The target is an HTH hxlR-type domain-containing protein from Bacillota: MKIRSEFTCPLEVTLDMISGKWKPIIIWRLRLGKQQLSTLNKDIQGINQKMLIQHLSELIECGIVEKITYGGYPLKVEYFLTELGWKFLRGLEVFQKIGQEYLGQYDNKSFLSNAR

The starting antibody Fv, with its heavy (H:) and light (L:) chains each numbered sequentially: VH: EVQLLESGGGLVQPGGSLRLSCAASGFTFSSYPMSWVRQAPGKGLEWVSSIHDDNGAIYYADSVKGRFTISRDNSKNTLYLQMNSLRAEDTAVYYCARVEIDYPFGGFTMDVWGQGTTVTVSS VL: QAVLTQPASLSASPGASASLTCTLRSGFSVGLYFIYWYQQKPGSPPQYLLRYDTDSDKQQGSGVPSRFSGSKDASANAGILLISGLQSEDEADYYCMIRHIGKNVFGGGTKLTVL

Modelled complex:
């Protein structure tokens, strides 16, 4: 986890918490409930498992994501948004809507046609 | 119907140890996180510990960390609290609670409680 | 210093409303936390009432009457449990709780007396 120690705007803090290409997307994919690592890896095109685990660990450290590990065989791990993670998701919904509107300027394509 | 029944309370001297059990029935025990919450005589509620599963996230209040160990045996539908190095301030009724996580919101609700078991730490 | 502060007692008449406050310590902003409320009657374990974050992000406990509701007062840095149409069975202890980095923190509780 890396949050800058000196800043001029509170947005710098929140952006540091979810900084990078993948962390906002991970939060978005958790919007429907707890998810297994394999499901997240399949749903996020271009991320490898090592990167996904590292980003999840950072999100857990800052209190955005929580991990459930089920005992037994095979070992089952699931991730879900915390209360703070949910608040970040509310903000990302606004960004998602802006992205949908921006992509809608390309008339013959649907970039967000309900890919979950 | 969902039921939780604590046991294992009793009188113990300071520095002693005690193991509490919570027998669960009427639901799929392995699917639910569990918590211990205590209440000293005439006092308010104090959360003690939570466990998501026997290999998962485990959390302790600062007041008990290092002295208490939460565990569960999903094959026996039983939650445990091993209490070591007991102190007079650990005297309380200890409640077992089932946790419902309200996905995706992450709400962490103690929705079913047992009747409690009394621990008295006295010389 | 306690993270959550509740008044020790509150009295109100049957049919009236009671407003129970749960004030967060400096360094904790009420806007960042779900506020959970539990009721405990004498000789019984606590029971979950409701949780509140915003009017669009809240949950009522199963079987809990709609006359129980939650809110926040940002200027007071407090969560609020409102009980309207008070009945004698509402006489109980009421605890607020927040969750902070995997840990649960209860307030000290408010004893509500219905006179």
């Amino acid at each position: 986890m890396k949050i800058r120690s000196e800043f001029t705007c509170p947005l710098e803090v929140t952006l540091d918490m979810i900084s990078g290409k993948w962390k906002p997307i991970i939060i978005w994919r958790l919007r429907l409930g707890k998810q297994q690592l394999s499901t997240l890896n399949k749903d996020i095109q271009g991320i490898n498992q090592k990167m996904l685990i590292q980003h999840l660990s950072e999100l857990i450290e800052c209190g955005i994501v929580e991990k459930i590990t089920y005992g037994g065989y095979p070992l089952k791990v699931e991730y879900f948004l915390t209360e703070l993670g949910w608040k970040f998701l509310r903000g990302l919904e606004v960004f998602q809507k802006i992205g949908q509107e921006y992509l809608g300027q390309y008339d013959n394509k649907s970039f967000l046609s309900n890919a979950r | 119907e969902v039921q939780l029944l604590e046991s294992g309370g009793g009188l113990v001297q300071p520095g002693g140890s005690l193991r509490l059990s919570c027998a669960a029935s009427g639901f799929t025990f392995s699917s639910y996180p569990m918590s211990w919450v205590r209440q000293a005589p005439g006092k308010g509620l104090e959360w003690v510990s939570s466990i998501h599963d026997d290999n998962g996230a485990i959390y302790y209040a600062d007041s008990v960390k290092g002295r208490f160990t939460i565990s569960r045996d999903n094959s026996k539908n039983t939650l445990y609290l091993q209490m070591n190095s007991l102190r007079a301030e650990d005297t309380a009724v200890y409640y077992c609670a089932r946790v419902e996580i309200d996905y995706p919101f992450g709400g962490f609700t103690m929705d079913v409680w047992g009747q409690g078991t009394t621990v008295t730490v006295s010389s | 210093q306690a993270v959550l502060t509740q008044p020790a007692s509150l009295s109100a008449s049957p049919g009236a409303s009671a407003s129970l406050t749960c004030t967060l310590r400096s360094g904790f902003s009420v806007g960042l936390y779900f506020i959970y409320w539990y009721q405990q009657k004498p000789g019984s374990p606590p029971q979950y009432l409701l949780r509140y974050d915003t009017d669009s992000d809240k949950q009522q406990g199963s079987g809990v009457p709609s006359r129980f509701s939650g809110s926040k007062d940002a200027s007071a840095n407090a969560g609020i449990l409102l009980i309207s149409g008070l009945q004698s069975e509402d006489e109980a202890d009421y605890y607020c709780m927040i969750r902070h980095i995997g840990k649960n923190v209860f307030g000290g509780g408010t004893k509500l007396t219905v006179l």

Every structure and effect on binding here is predicted by a computer model, not measured.

## Candidate 1

What do L:F34T and L:R99Y do? They are predicted to destabilize the complex severely. In the parent sequence, our running best, L:F34 in CDR-L1 rests against target E83, and L:R99 in CDR-L3 forms a salt bridge with target E66. The variant cannot be placed reliably, perhaps because it sacrifices both a packing surface and a complementary charge.

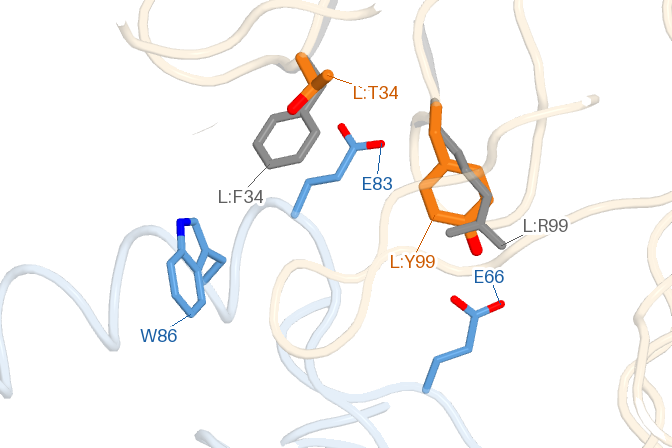
L:F34T and L:R99Y are overlaid on the parent pose near E66, E83 and W86, with old side chains gray, new ones orange and target residues blue. Only one of the repeated predictions is pictured each time, with dashes for its possible hydrogen bonds; the discussion ignores those that don't recur across predictions.

## Candidate 2

How does CDR-H3 take H:F105Y and H:G106R? The pair is expected to hurt. Originally, H:F105 grazes target W86 and H:G106 makes no lasting contact. The new pose is uncertain, but replacing glycine with bulky arginine may crowd the loop.

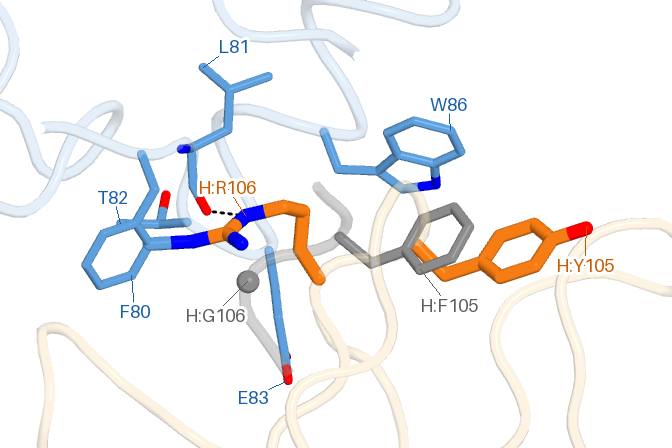
H:F105Y and H:G106R appear with target F80, E83 and W86.

## Candidate 3

What about H:D53M with H:P104Q? This is predicted to be harmless but no better, so it is not kept. In CDR-H2, H:M53 trades a glancing contact with target Y70 for hydrophobic packing on I68, while H:104 stays peripheral. Polar contacts to target E66 and E83 appear elsewhere, possibly offset by lost packing from H:H52 and L:Y36.

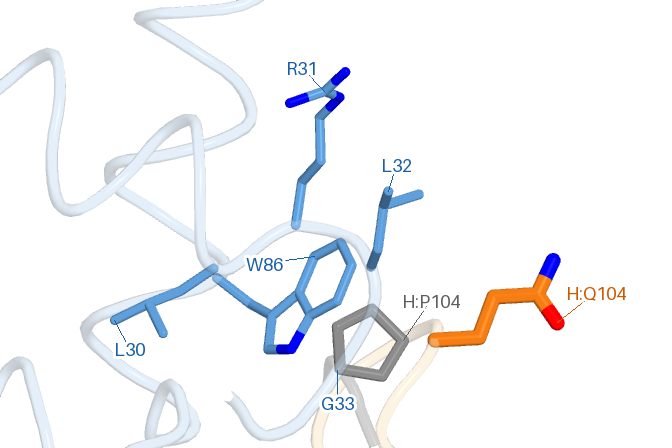
H:P104Q is shown with target R31, L32 and W86.

## Candidate 4

Do H:N55S and H:I101V matter? They are computed to be highly unfavorable, leaving no dependable pose. H:N55 in CDR-H2 only brushes target G71, and H:I101 in CDR-H3 has no consistent partner, so the contacts do not explain this.

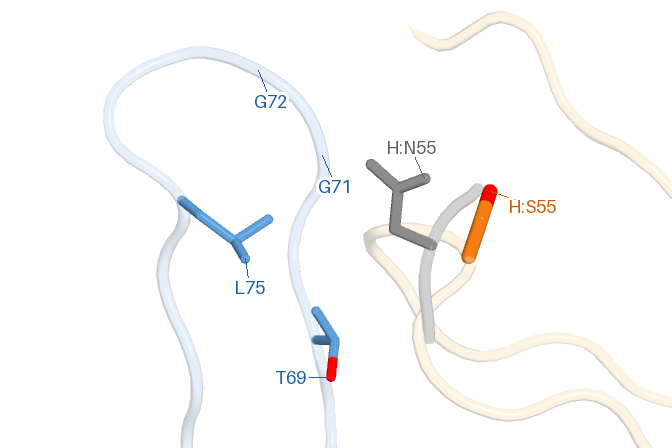
H:N55S is overlaid on the parent pose near target T69 and G71.

## Candidate 5

What follows from H:F108Y and L:Y33N? Predicted stability hardly changes, and the parent sequence stays. H:F108 skims target E83, whereas tyrosine packs against F80 and E83 and hydrogen-bonds to the L81 backbone. L:33 has no steady partner either way. L:R99 also gains contacts with E83, but L:Y36 loses its packing there: added contacts need not improve a design.

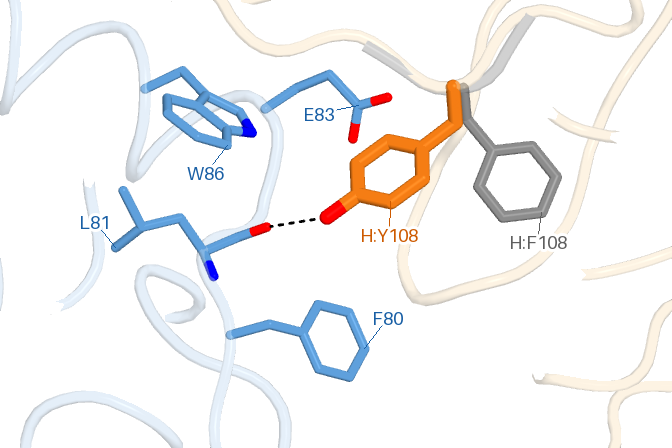
H:F108Y appears near target F80, L81 and E83, with the old binder overlaid on the new pose.

## Candidate 6

How do H:Y103I and H:G106F fare? The model expects them to hurt badly. H:Y103 in CDR-H3 lies against target G33, where the absent side chain may leave room for a flat ring. With no trustworthy new pose, either losing that ring or enlarging the noncontacting H:G106 could be responsible.

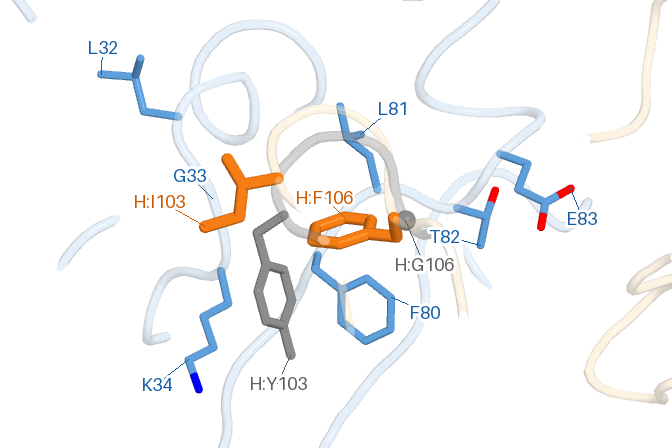
H:Y103I and H:G106F are overlaid on the parent pose near target G33, F80 and E83.

## Candidate 7

What happens with H:F105I and L:D57S? They are predicted to be harmful, although isoleucine packs on target W86 more fully than phenylalanine does. In CDR-L2, L:D57 grazes target R90, and serine grazes both W86 and R90. Removing a negative charge near that arginine may outweigh the added packing.

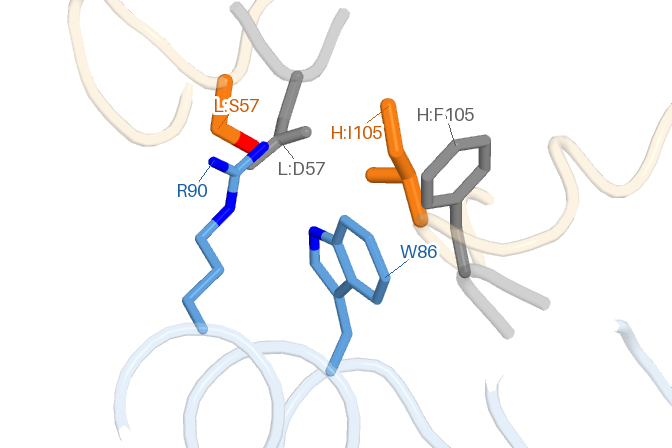
H:F105I and L:D57S are drawn with target W86 and R90.

## Candidate 8

And H:S30V with H:Y103M? This candidate is computed to be very unfavorable, and its pose is unresolved. H:S30 in CDR-H1 has no regular target contact, so suspicion falls on losing the ring against target G33, though neither mutation is tested alone.

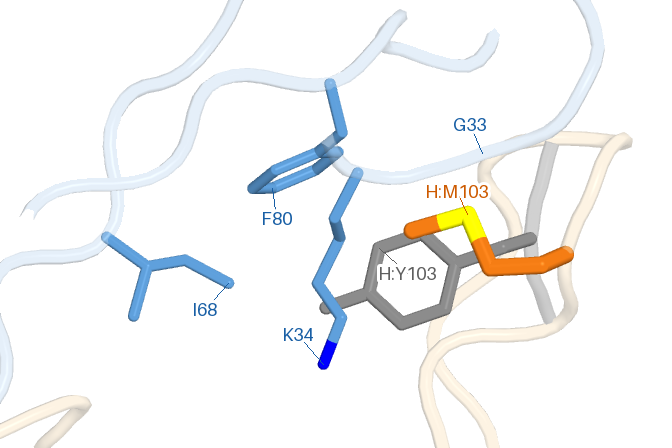
H:Y103M is shown with target G33, K34 and F80.

## Candidate 9

What do two aspartates, H:Y103D and H:P104D, bring? They are predicted to destabilize the complex greatly. The ring against target G33 goes, along with a proline that brushes R31, L32 and W86. No clear pose emerges; adjacent charges may be costly to bury here.

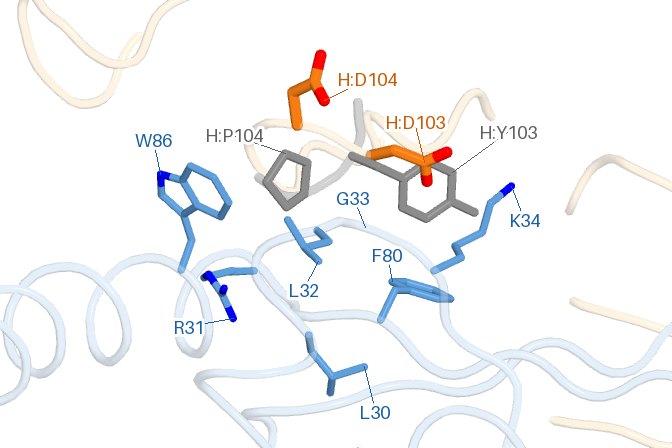
H:Y103D and H:P104D appear with target R31, G33 and W86.

## Candidate 10

Where do H:P104G and L:F34M lead? They are expected to hurt substantially, and the binder's placement becomes doubtful. Glycine may loosen a loop that the lightly contacting proline restrains, while flexible methionine may poorly replace the ring against target E83.

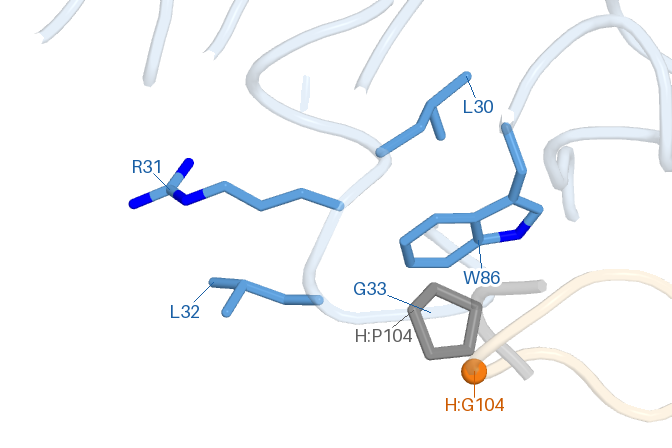
H:P104G is drawn with target R31, L32 and W86.

## Candidate 11

What is the effect of H:Y59F and L:G102T? It is computed to be unfavorable, with no reliable pose. Phenylalanine lacks the hydroxyl that lets H:Y59 hydrogen-bond to target E66, and threonine adds bulk where L:G102 skims the same glutamate. Either could disturb this polar patch.

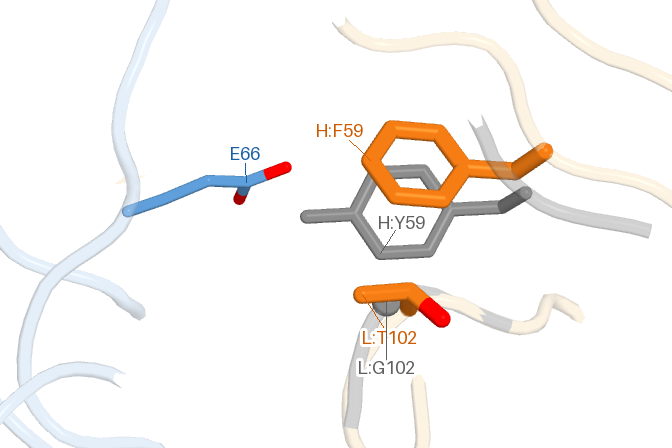
H:Y59F and L:G102T appear with target E66.

## Candidate 12

How about H:D53E and H:F105K? Together they are predicted to stabilize the complex, and both enter the parent sequence. H:D53 only grazes target Y70, but glutamate, one carbon longer, reaches a salt bridge with K34. H:K105 replaces a faint contact with target W86 by hydrogen-bonding to R90 through its own backbone, so its charge may not be what matters.

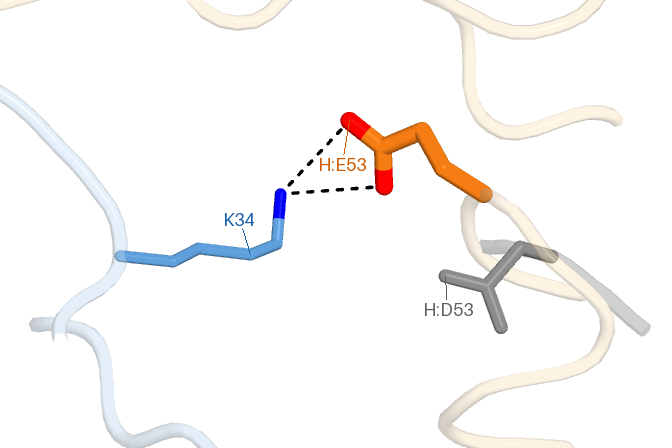
H:D53E is shown with target K34, with the old binder overlaid on the new pose.

## Candidate 13

Do H:H52F and L:N104S make a difference? They are predicted to be harmless, without enough benefit to be kept. Histidine and phenylalanine both nestle against target I68 and F80, suggesting either ring fits. L:104 in CDR-L3 has no persistent contact before or after.

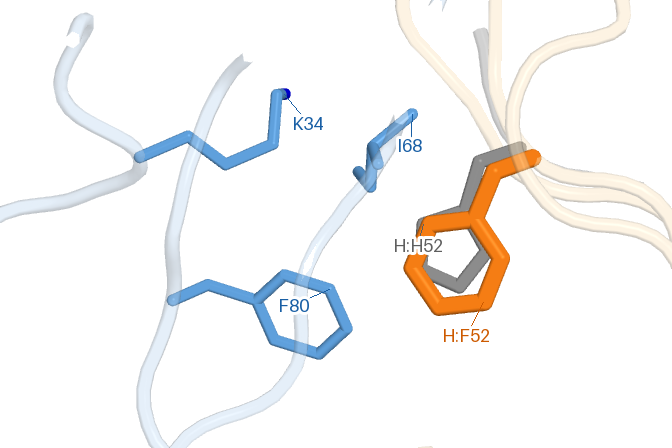
H:H52F is drawn with target K34, I68 and F80.

## Candidate 14

What if L:N104S accompanies H:A57T instead? This pair is expected to help, and both are carried forward. H:A57 in CDR-H2 packs against target I68, whereas threonine's hydroxyl hydrogen-bonds to the K67 and T69 backbones. That is the likelier source of the gain, since L:S104 still has no steady partner.

The pose also shifts. H:H52 now bonds to target E66, H:D54 bonds to the G71 backbone, and H:I101 meets F80. In exchange, H:Y103 stops packing on target L32 and W86, and H:P104 loses a backbone bond to R90.

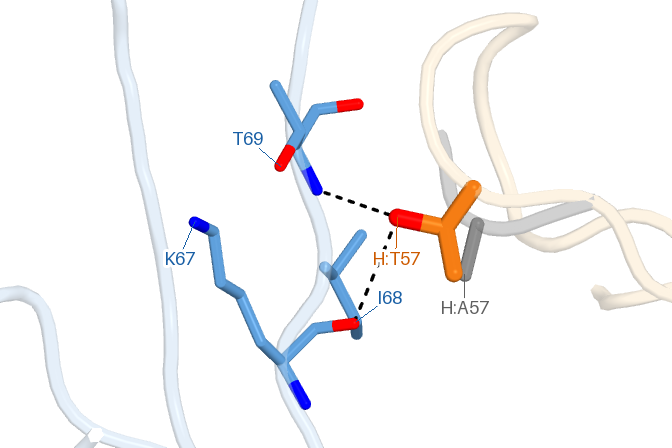
H:A57T appears near target K67, I68 and T69, with the old binder overlaid on the new pose.

## Candidate 15

How does CDR-H2 respond to H:G56R and H:Y59K? They are predicted to be very harmful. The backbone-to-backbone bond between H:G56 and target T69 gives way to faint contacts, and lysine loses tyrosine's hold on E66 despite its complementary charge. The pose moves and neighboring hydrogen bonds break, suggesting that this loop needs a precise fit against the target strand.

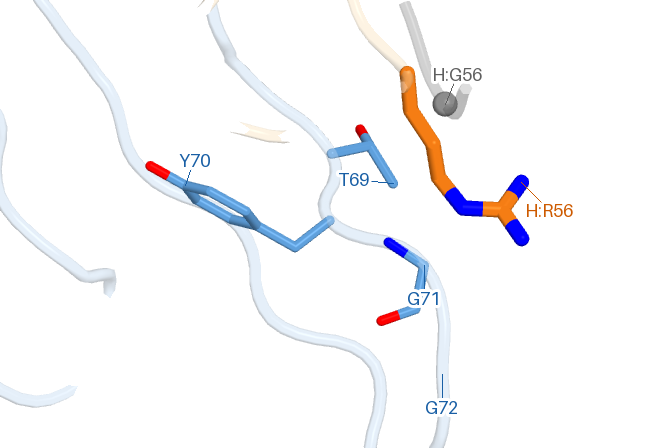
H:G56R is shown with target T69, Y70 and G71.

## Candidate 16

What comes of H:K105H and L:D57I? The combination is computed to be unfavorable. Both positions still press against target W86, but isoleucine cannot reproduce aspartate's hydrogen bond to W86 or its salt bridge with R90, a plausible cause. H:P104 also loses its packing on R31 and W86.

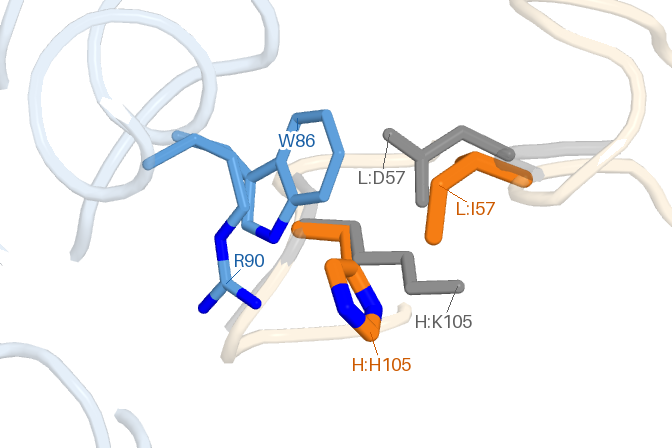
H:K105H and L:D57I appear with target W86 and R90.

## Candidate 17

How do H:T57L and H:P104V compare with the parent sequence? They are predicted to destabilize the complex. Leucine leans on target E66 but forfeits threonine's bonds to the strand. Valine exchanges proline's packing on target R31 and W86 for packing on L32 and a backbone bond to W86. The new contacts apparently fail to compensate, especially as H:H52 loses its bond to E66 and H:I101 its packing on F80.

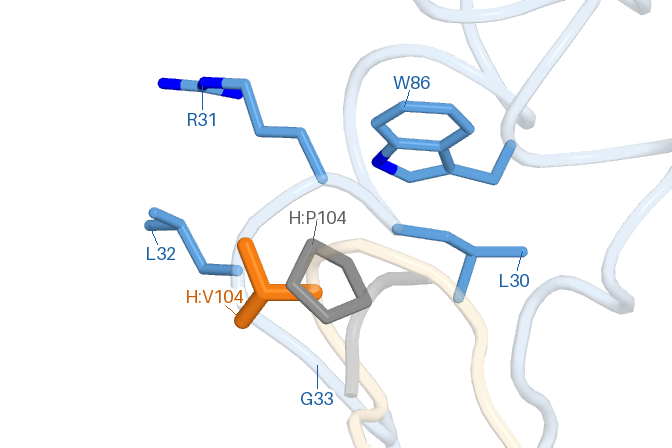
H:P104V is drawn with target R31, L32 and W86.

## What this target wants

Candidate 14 is the best overall, carrying H:D53E, H:A57T, H:F105K and L:N104S. Its interface is confidently modelled and computed to be far more favorable than the starting one.

Its sequence is: VH: EVQLLESGGGLVQPGGSLRLSCAASGFTFSSYPMSWVRQAPGKGLEWVSSIHEDNGTIYYADSVKGRFTISRDNSKNTLYLQMNSLRAEDTAVYYCARVEIDYPKGGFTMDVWGQGTTVTVSS VL: QAVLTQPASLSASPGASASLTCTLRSGFSVGLYFIYWYQQKPGSPPQYLLRYDTDSDKQQGSGVPSRFSGSKDASANAGILLISGLQSEDEADYYCMIRHIGKSVFGGGTKLTVL

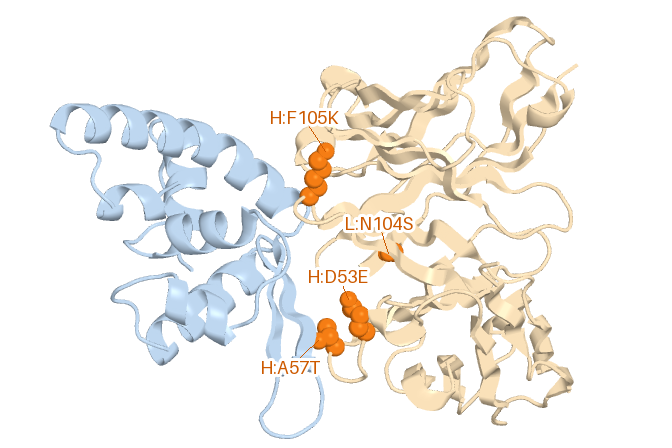
The final complex shows the target in pale blue and the binder in pale orange, with side chains that differ from the start as orange spheres.

Because mutations come in pairs, single-position preferences are inferences. Along the target's E66–Y70 strand, the predictions favor glycine at H:56, a small hydroxyl-bearing side chain at H:57 and tyrosine at H:59. They favor rings at H:52 against target I68 and F80, at H:103 against G33, and at L:34 and L:36 against E83. They also favor matched charges: acids at H:53, L:53 and L:57 facing target K34, K87 and R90, respectively, and arginine at L:99 facing E66. Beside target W86, the best model keeps proline at H:104 and lysine at H:105.

The predictions argue against removing the H:Y103 or L:F34 rings, enlarging H:G56 or H:G106, shortening H:N55 and H:I101 together, and trading the polar bonds of H:T57 or L:D57 for hydrophobic packing alone.